The target is an acyl carrier protein from Cyanobacteriota, one of a family of small proteins that carry growing acyl chains between enzymes. The site is a largely hydrophobic stretch of helix and its neighbouring loops, with an aspartate at one end and several lysines toward the other.

Target sequence: MTQDPPNNTTNKSHHTAEEIQLWLLSNIATQMGIEPDEIDIREPLDTYGLDSVQAIILIKKAEKLLGFKLSPMLLWHYPTIASLAERLAEELATSESETFQI

Starting binder, a helical minibinder of 93 residues: SDALEDAFEGAFGDIATDVAAEVFEEQDEDLFLDRFEVRAKKAIRAHGVKDEKAFDAYVDLGISYGKNFFKVFFAMPDKEAELEKLKKKKAAR

The predicted pose of the binder on its target:
Amino acid sequence: MTQDPPNNTTNKSHHTAEEIQLWLLSNIATQMGIEPDEIDIREPLDTYGLDSVQAIILIKKAEKLLGFKLSPMLLWHYPTIASLAERLAEELATSESETFQI
Amino acid sequence: SDALEDAFEGAFGDIATDVAAEVFEEQDEDLFLDRFEVRAKKAIRAHGVKDEKAFDAYVDLGISYGKNFFKVFFAMPDKEAELEKLKKKKAAR
Repeated sequence: MTQDPPNNTTNKSHHTAEEIQLWLLSNIATQMGIEPDEIDIREPLDTYGLDSVQAIILIKKAEKLLGFKLSPMLLWHYPTIASLAERLAEELATSESETFQI
Repeated sequence: SDALEDAFEGAFGDIATDVAAEVFEEQDEDLFLDRFEVRAKKAIRAHGVKDEKAFDAYVDLGISYGKNFFKVFFAMPDKEAELEKLKKKKAAR
């Protein structure tokens, strides 16, 4: 549970869908080696060449950001930045209601 | 350790690509994971991980990665195209 670099345990961590969207945009742009303004948040990410390896890495980084486990299949069900961010915000809200310690 | 996890993610992706090609026709998860684990263990040792508890933790991380990869990759409608994309990206590195 030590969340070391901004070190707030997830007790008070609040990420809105918009904040998650911006995080996703930045990380995907970096991972793909393109500028963020080249990415349309409503376009399926495989359009930009995202592959299975990159998808798994992205979900793992999102787990570290949000502090709970995520399905590896999320990106196939929510294949755009906008839809994925909204789904992750919903999962975060559910996780906080269940009082995960730790 | 985050730097090690990042390095292993690259190695695990390359290993998964190779093993997926080897077992592409079988599409057998146990076969995939057996071959993946052997190579993942070698890669972890090659990065200098000597502490046995750390080694076991990285092997568990690798197995989790391999399970996720198998589930995602072999569920794709056009896995032939995905494999070709992965192979091209690996070769370009």

All structures and outcomes here are computed rather than measured, with each effect judged by comparing predicted interfaces. Each mutant is made from the parent, the best design so far, and compared with it. Residues belong to the binder unless marked as the target's.

## Mutant 1

What does E5->Y/F73->L do in helices 1 and 3?

Prediction: The pair is deleterious. In the parent, E5 only grazes target K64, and F73 target S52. The mutant cannot be placed reliably on the target, a result such faint contacts do not explain.

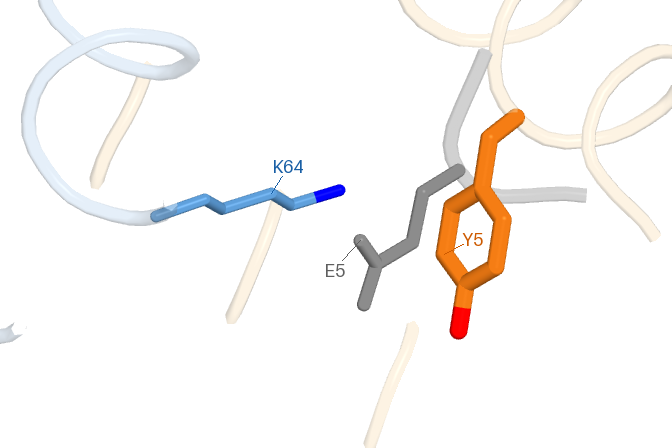
E5->Y near target K64, with the old side chain gray, the new one orange and target residues blue. These views use one predicted model apiece and draw its polar contacts as dashes; some don't hold up in repeat predictions, and the text doesn't count them.

## Mutant 2

How does E82->Q fare in helix 4?

Prediction: The modelled interface deteriorates. E82 hydrogen-bonds to the backbone and side chain of target S52, despite lying against the like-charged target D51. Glutamine removes that repulsion, yet the pose becomes uncertain, suggesting that the carboxylate's hydrogen bonds matter more.

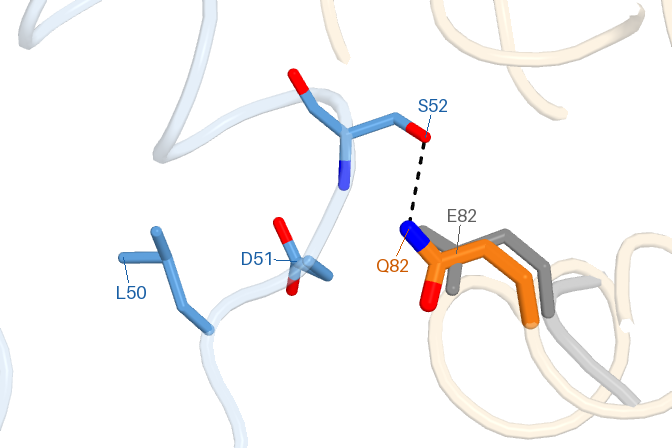
E82->Q beside target L50, D51 and S52.

## Mutant 3

What follows from F69->Y/L86->F, in helices 3 and 4?

Prediction: This is strongly deleterious, leaving no dependable pose. F69 rests on target V53 and I56, and L86 on target D51 and V53. Larger groups may crowd this patch, though neither swap is tested alone.

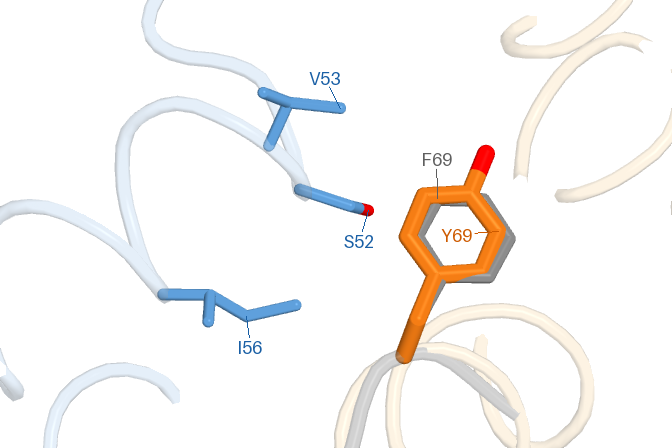
F69->Y laid onto the parent's pose, with target S52, V53 and I56.

## Mutant 4

What about D2->W/N68->I, in helices 1 and 3?

Prediction: The modelled interface deteriorates sharply. D2 brushes target K64, while N68 lies against target P72. With both polar residues made hydrophobic, no reliable pose emerges, and their effects cannot be separated.

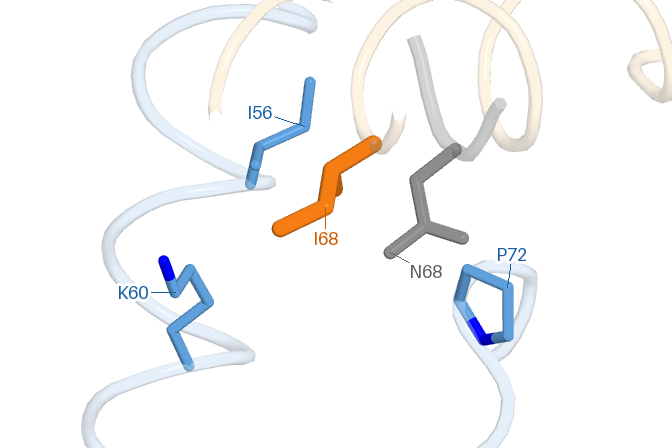
N68->I with target I56, K60 and P72.

## Mutant 5

How does helix 3 take A75->M?

Prediction: The swap is neutral, and the parent stays. A75 scarcely reaches target M73, and the longer methionine finds no lasting partner. K71 loses its packing on target M73 at no evident cost.

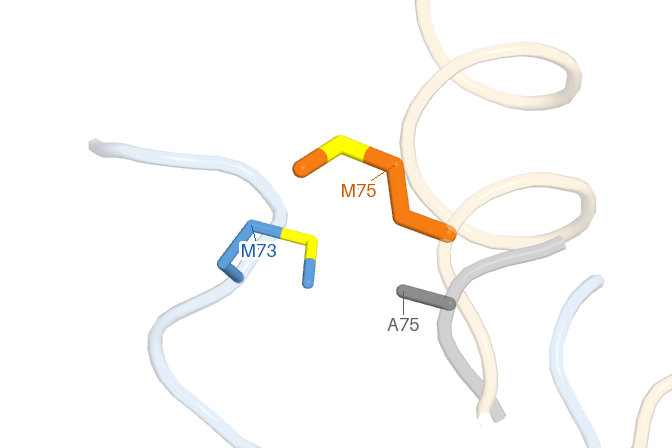
A75->M near target M73.

## Mutant 6

What happens with D2->Q/E9->R, both in helix 1?

Prediction: Together they are strongly deleterious, and the binder's placement becomes uncertain. D2 lightly touches target K64, and E9 target I57 and K60. Removing two acids and adding an arginine plausibly suits this lysine-rich edge poorly.

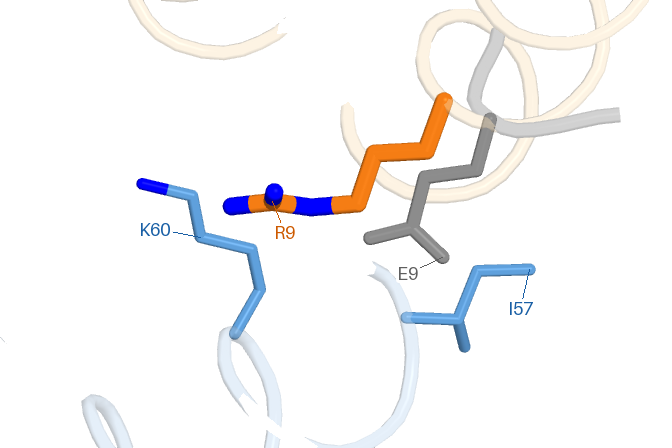
E9->R near target I57 and K60.

## Mutant 7

What is the effect of L86->V in helix 4?

Prediction: The modelled interface deteriorates. Leucine packs against target D51 and V53, whereas valine yields no trustworthy pose. Shorter and branched near the backbone, valine may lack the reach or suit the helix less well.

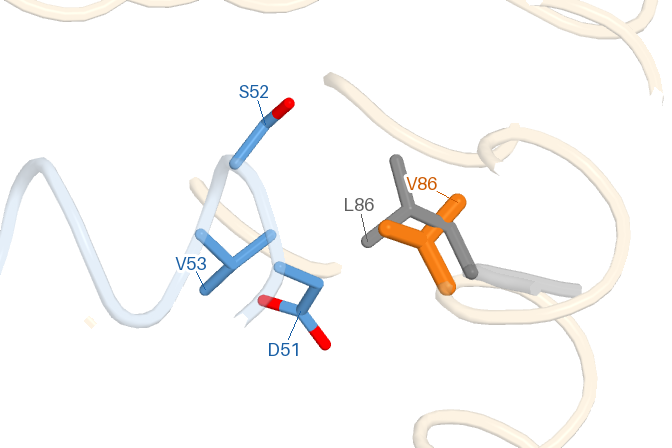
L86->V beside target D51, S52 and V53.

## Mutant 8

How does helix 4 respond to E82->P?

Prediction: Proline is strongly deleterious, with no settled pose. It cannot reproduce glutamate's hydrogen bonds to target S52, and its ring may also distort the helix.

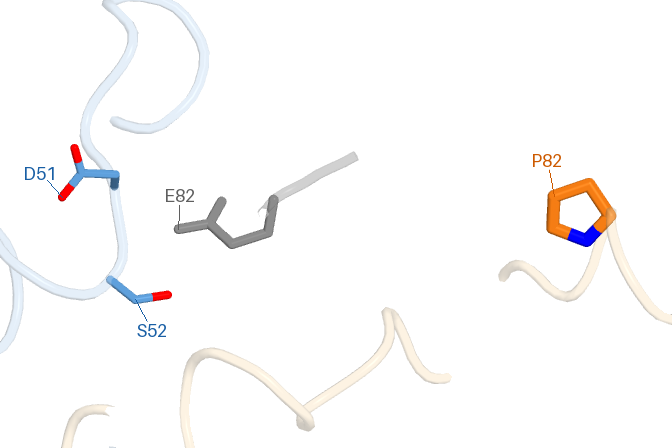
E82->P laid onto the parent's pose, with target D51 and S52.

## Mutant 9

What comes of Y65->R/E82->N, in helices 3 and 4?

Prediction: The modelled interface deteriorates greatly, and the pose is unresolved. Arginine puts a charge where Y65 covers target I56, while asparagine is shorter than the glutamate that bonds to target S52, and uncharged. Either could be responsible.

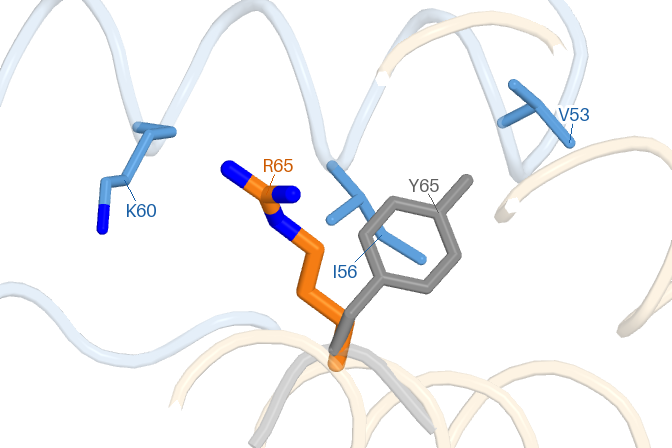
Y65->R laid onto the parent's pose, with target V53, I56 and K60.

## Mutant 10

And E82->Y on its own?

Prediction: It is strongly deleterious, giving no credible placement. A bulky, neutral ring is probably a poor substitute for a carboxylate that accepts hydrogen bonds from target S52.

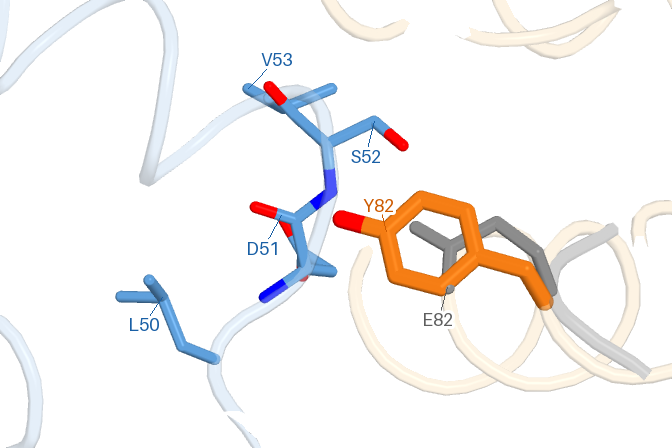
E82->Y laid onto the parent's pose, with target L50, D51, S52 and V53.

## Mutant 11

What does V72->Y do in helix 3?

Prediction: The modelled interface improves greatly, and this mutant becomes the parent. Valine contacts target S52 and P72; tyrosine spans target S52, A55, I56 and W76, apparently filling hydrophobic space beyond valine's reach. Nearby, S64 gains a hydrogen bond to target K60, N68 meets target I56 and F69 meets target S52, while K71 gives up its packing on target M73.

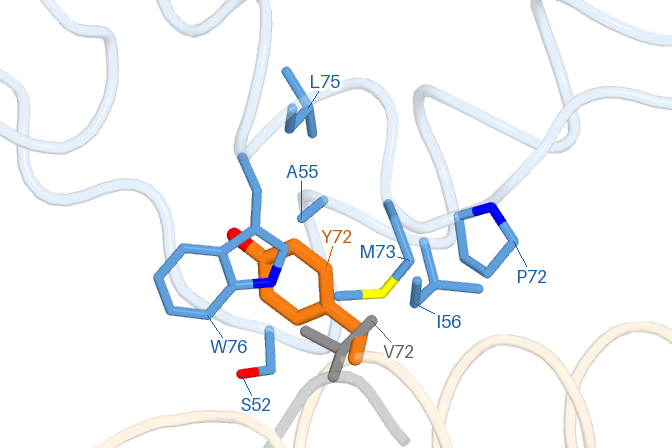
V72->Y among target S52, A55, I56, P72 and W76.

## Mutant 12

How does D2->W/N68->W fare, in helices 1 and 3?

Prediction: The pair is deleterious. Position 2 loses the salt bridge it makes to target K64 in this parent. W68 keeps asparagine's contacts with target I56 and P72 and adds target I59, K60, E63 and L70, but F69 comes off target I56. The broader footprint may come at the expense of central packing.

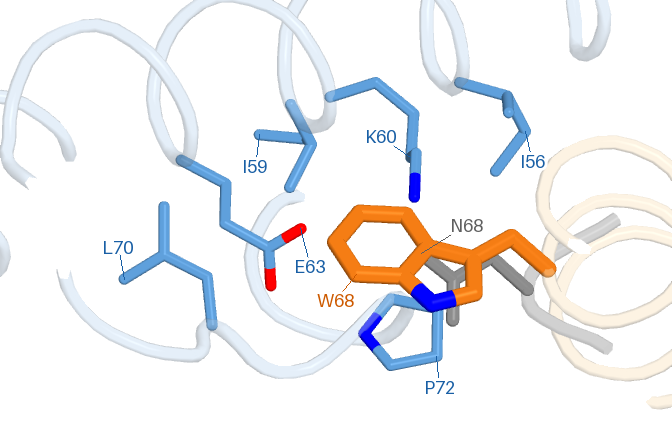
N68->W among target I56, I59, K60, E63, L70 and P72.

## Mutant 13

What follows from D2->E in helix 1?

Prediction: The change is neutral and is not kept. Glutamate retains the charge but loses the salt bridge to target K64. That bridge therefore seems dispensable, which points tentatively to W68 as the problem in the previous mutant.

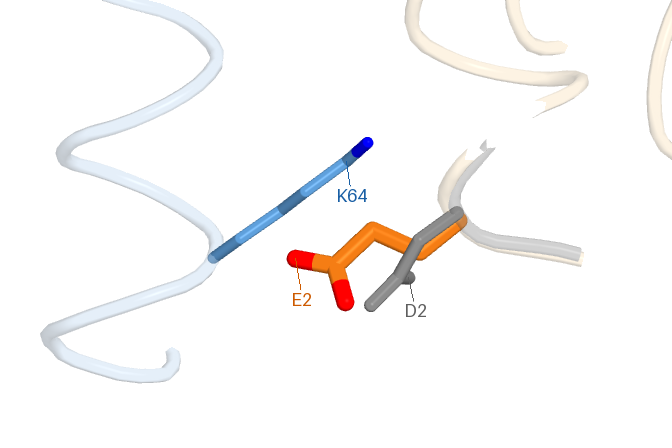
D2->E near target K64.

## Mutant 14

What happens with Y72->L in helix 3?

Prediction: The modelled interface deteriorates sharply. Leucine still touches target S52 and I56 but misses target A55 and W76. F69 also loses its packing on target I56, and E82 on target S52, although K71 settles against target P72. Like valine, leucine seems too small to span this surface.

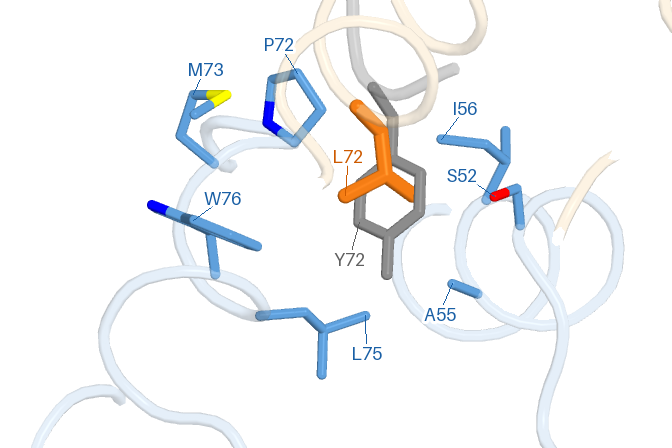
Y72->L among target S52, A55, I56, P72 and W76.

## Mutant 15

What about F73->H/K85->L, in helices 3 and 4?

Prediction: The combination is strongly deleterious, with no reliable pose. F73 only skims target S52, while K85 lies against target D51. Leucine removes a positive charge beside that acid, and histidine might disturb the binder's own packing; their shares are unknown.

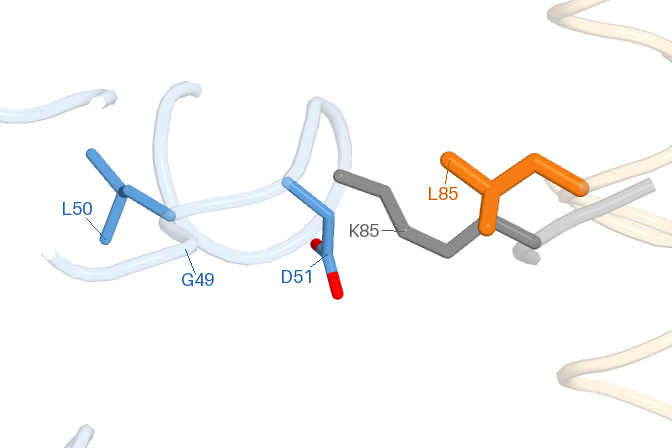
K85->L laid onto the parent's pose, with target G49, L50 and D51.

## Mutant 16

What comes of K71->E/K85->R, in the same two helices?

Prediction: The pair is beneficial, and both swaps pass into the parent. R85 keeps lysine's contact with target D51 and adds a hydrogen bond to the backbone of target L50. Position 71 only brushes target P72 and M73 before and after, while Y72 gains packing on target P72. Arginine's bond is a plausible contributor, but so is the charge reversal at 71.

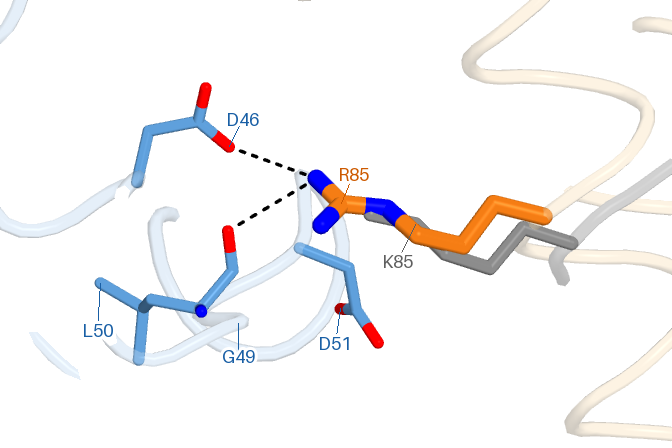
K85->R beside target D46, G49, L50 and D51.

## Mutant 17

How does F69->W/E82->T turn out, in helices 3 and 4?

Prediction: The modelled interface deteriorates greatly, and the pose is in doubt. F69 sits against target S52, V53 and I56, where tryptophan may be too large. Threonine probably cannot match the hydrogen bonds from E82 to target S52. Either swap could account for the loss.

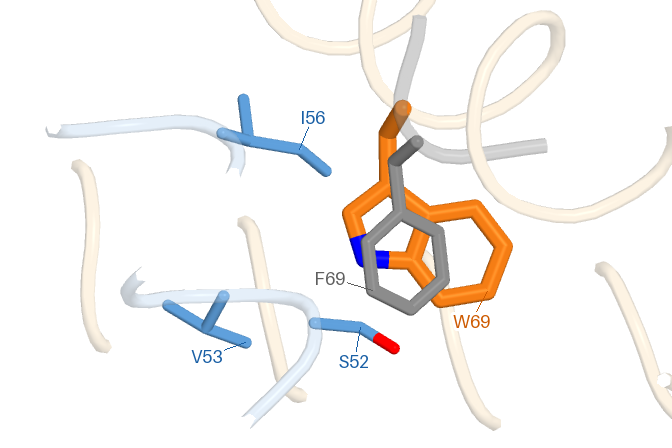
F69->W with target S52, V53 and I56.

## Mutant 18

What is the effect of N68->D in helix 3?

Prediction: The swap is beneficial and joins the parent. Similar in shape to asparagine, aspartate keeps the packing on target I56 and P72 and adds salt bridges to target K60 and K69. These appear to outweigh repulsion from nearby target E63. Y65 also gains contact with target I57.

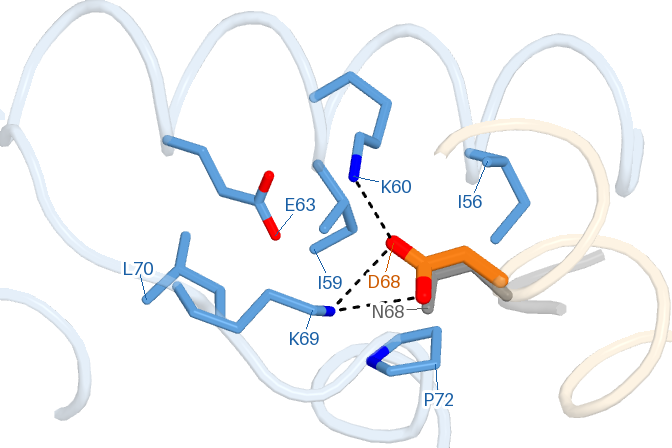
N68->D among target I56, K60, E63, K69 and P72.

## Mutant 19

How does helix 1 take E9->D?

Prediction: The modelled interface is essentially unchanged, so the parent keeps E9. Both acids touch target I57 and form a salt bridge with target K61, suggesting that either length serves.

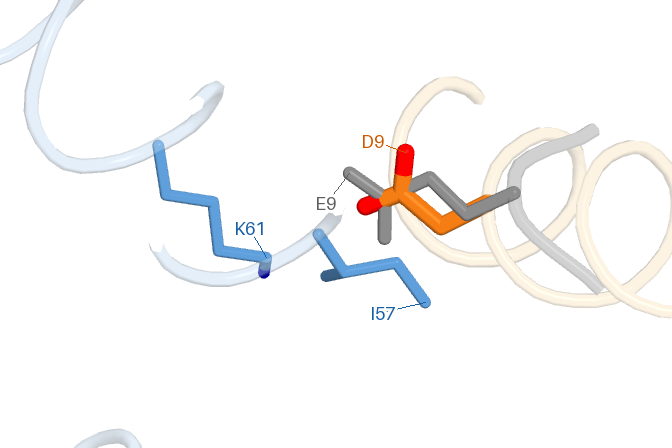
E9->D beside target I57 and K61.

## What this target wants

The best design is mutant 18, which carries N68->D/K71->E/V72->Y/K85->R. Its interface is confidently modelled and is predicted to be far better than the starting one.

Final sequence: SDALEDAFEGAFGDIATDVAAEVFEEQDEDLFLDRFEVRAKKAIRAHGVKDEKAFDAYVDLGISYGKDFFEYFFAMPDKEAELERLKKKKAAR

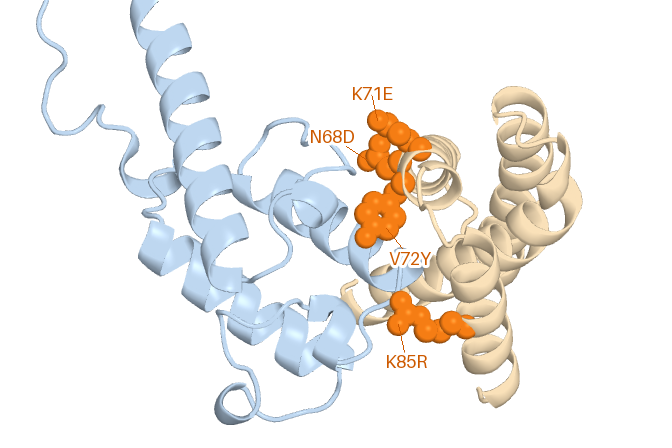
The final complex, with the target pale blue, the binder pale orange and side chains that differ from the start as orange spheres.

The predictions favor an aromatic centre on helix 3. Tyrosine at 72, reaching target A55 and W76, does far better than valine or leucine. Y65 and F69 cover the patch around target V53 and I56, while loop residues M76 and P77 rest on target W76.

On helix 4, they favor glutamate at 82 for hydrogen bonds to target S52, leucine at 86 against target V53, and positive side chains at 85 and 89 around target D51. The benefit of R85 is seen only together with E71.

Facing the target's lysines, acids are favored: D68 pairs with target K60 and K69, D6 and E9 with target K61, and E5 with target K64.

The predictions argue against replacing E82 or shrinking Y72 or L86. Less certainly, since the evidence comes from paired swaps, they discourage larger rings at 69, hydrophobic residues at 68 or 85, arginine at 9 or 65, and replacing F73.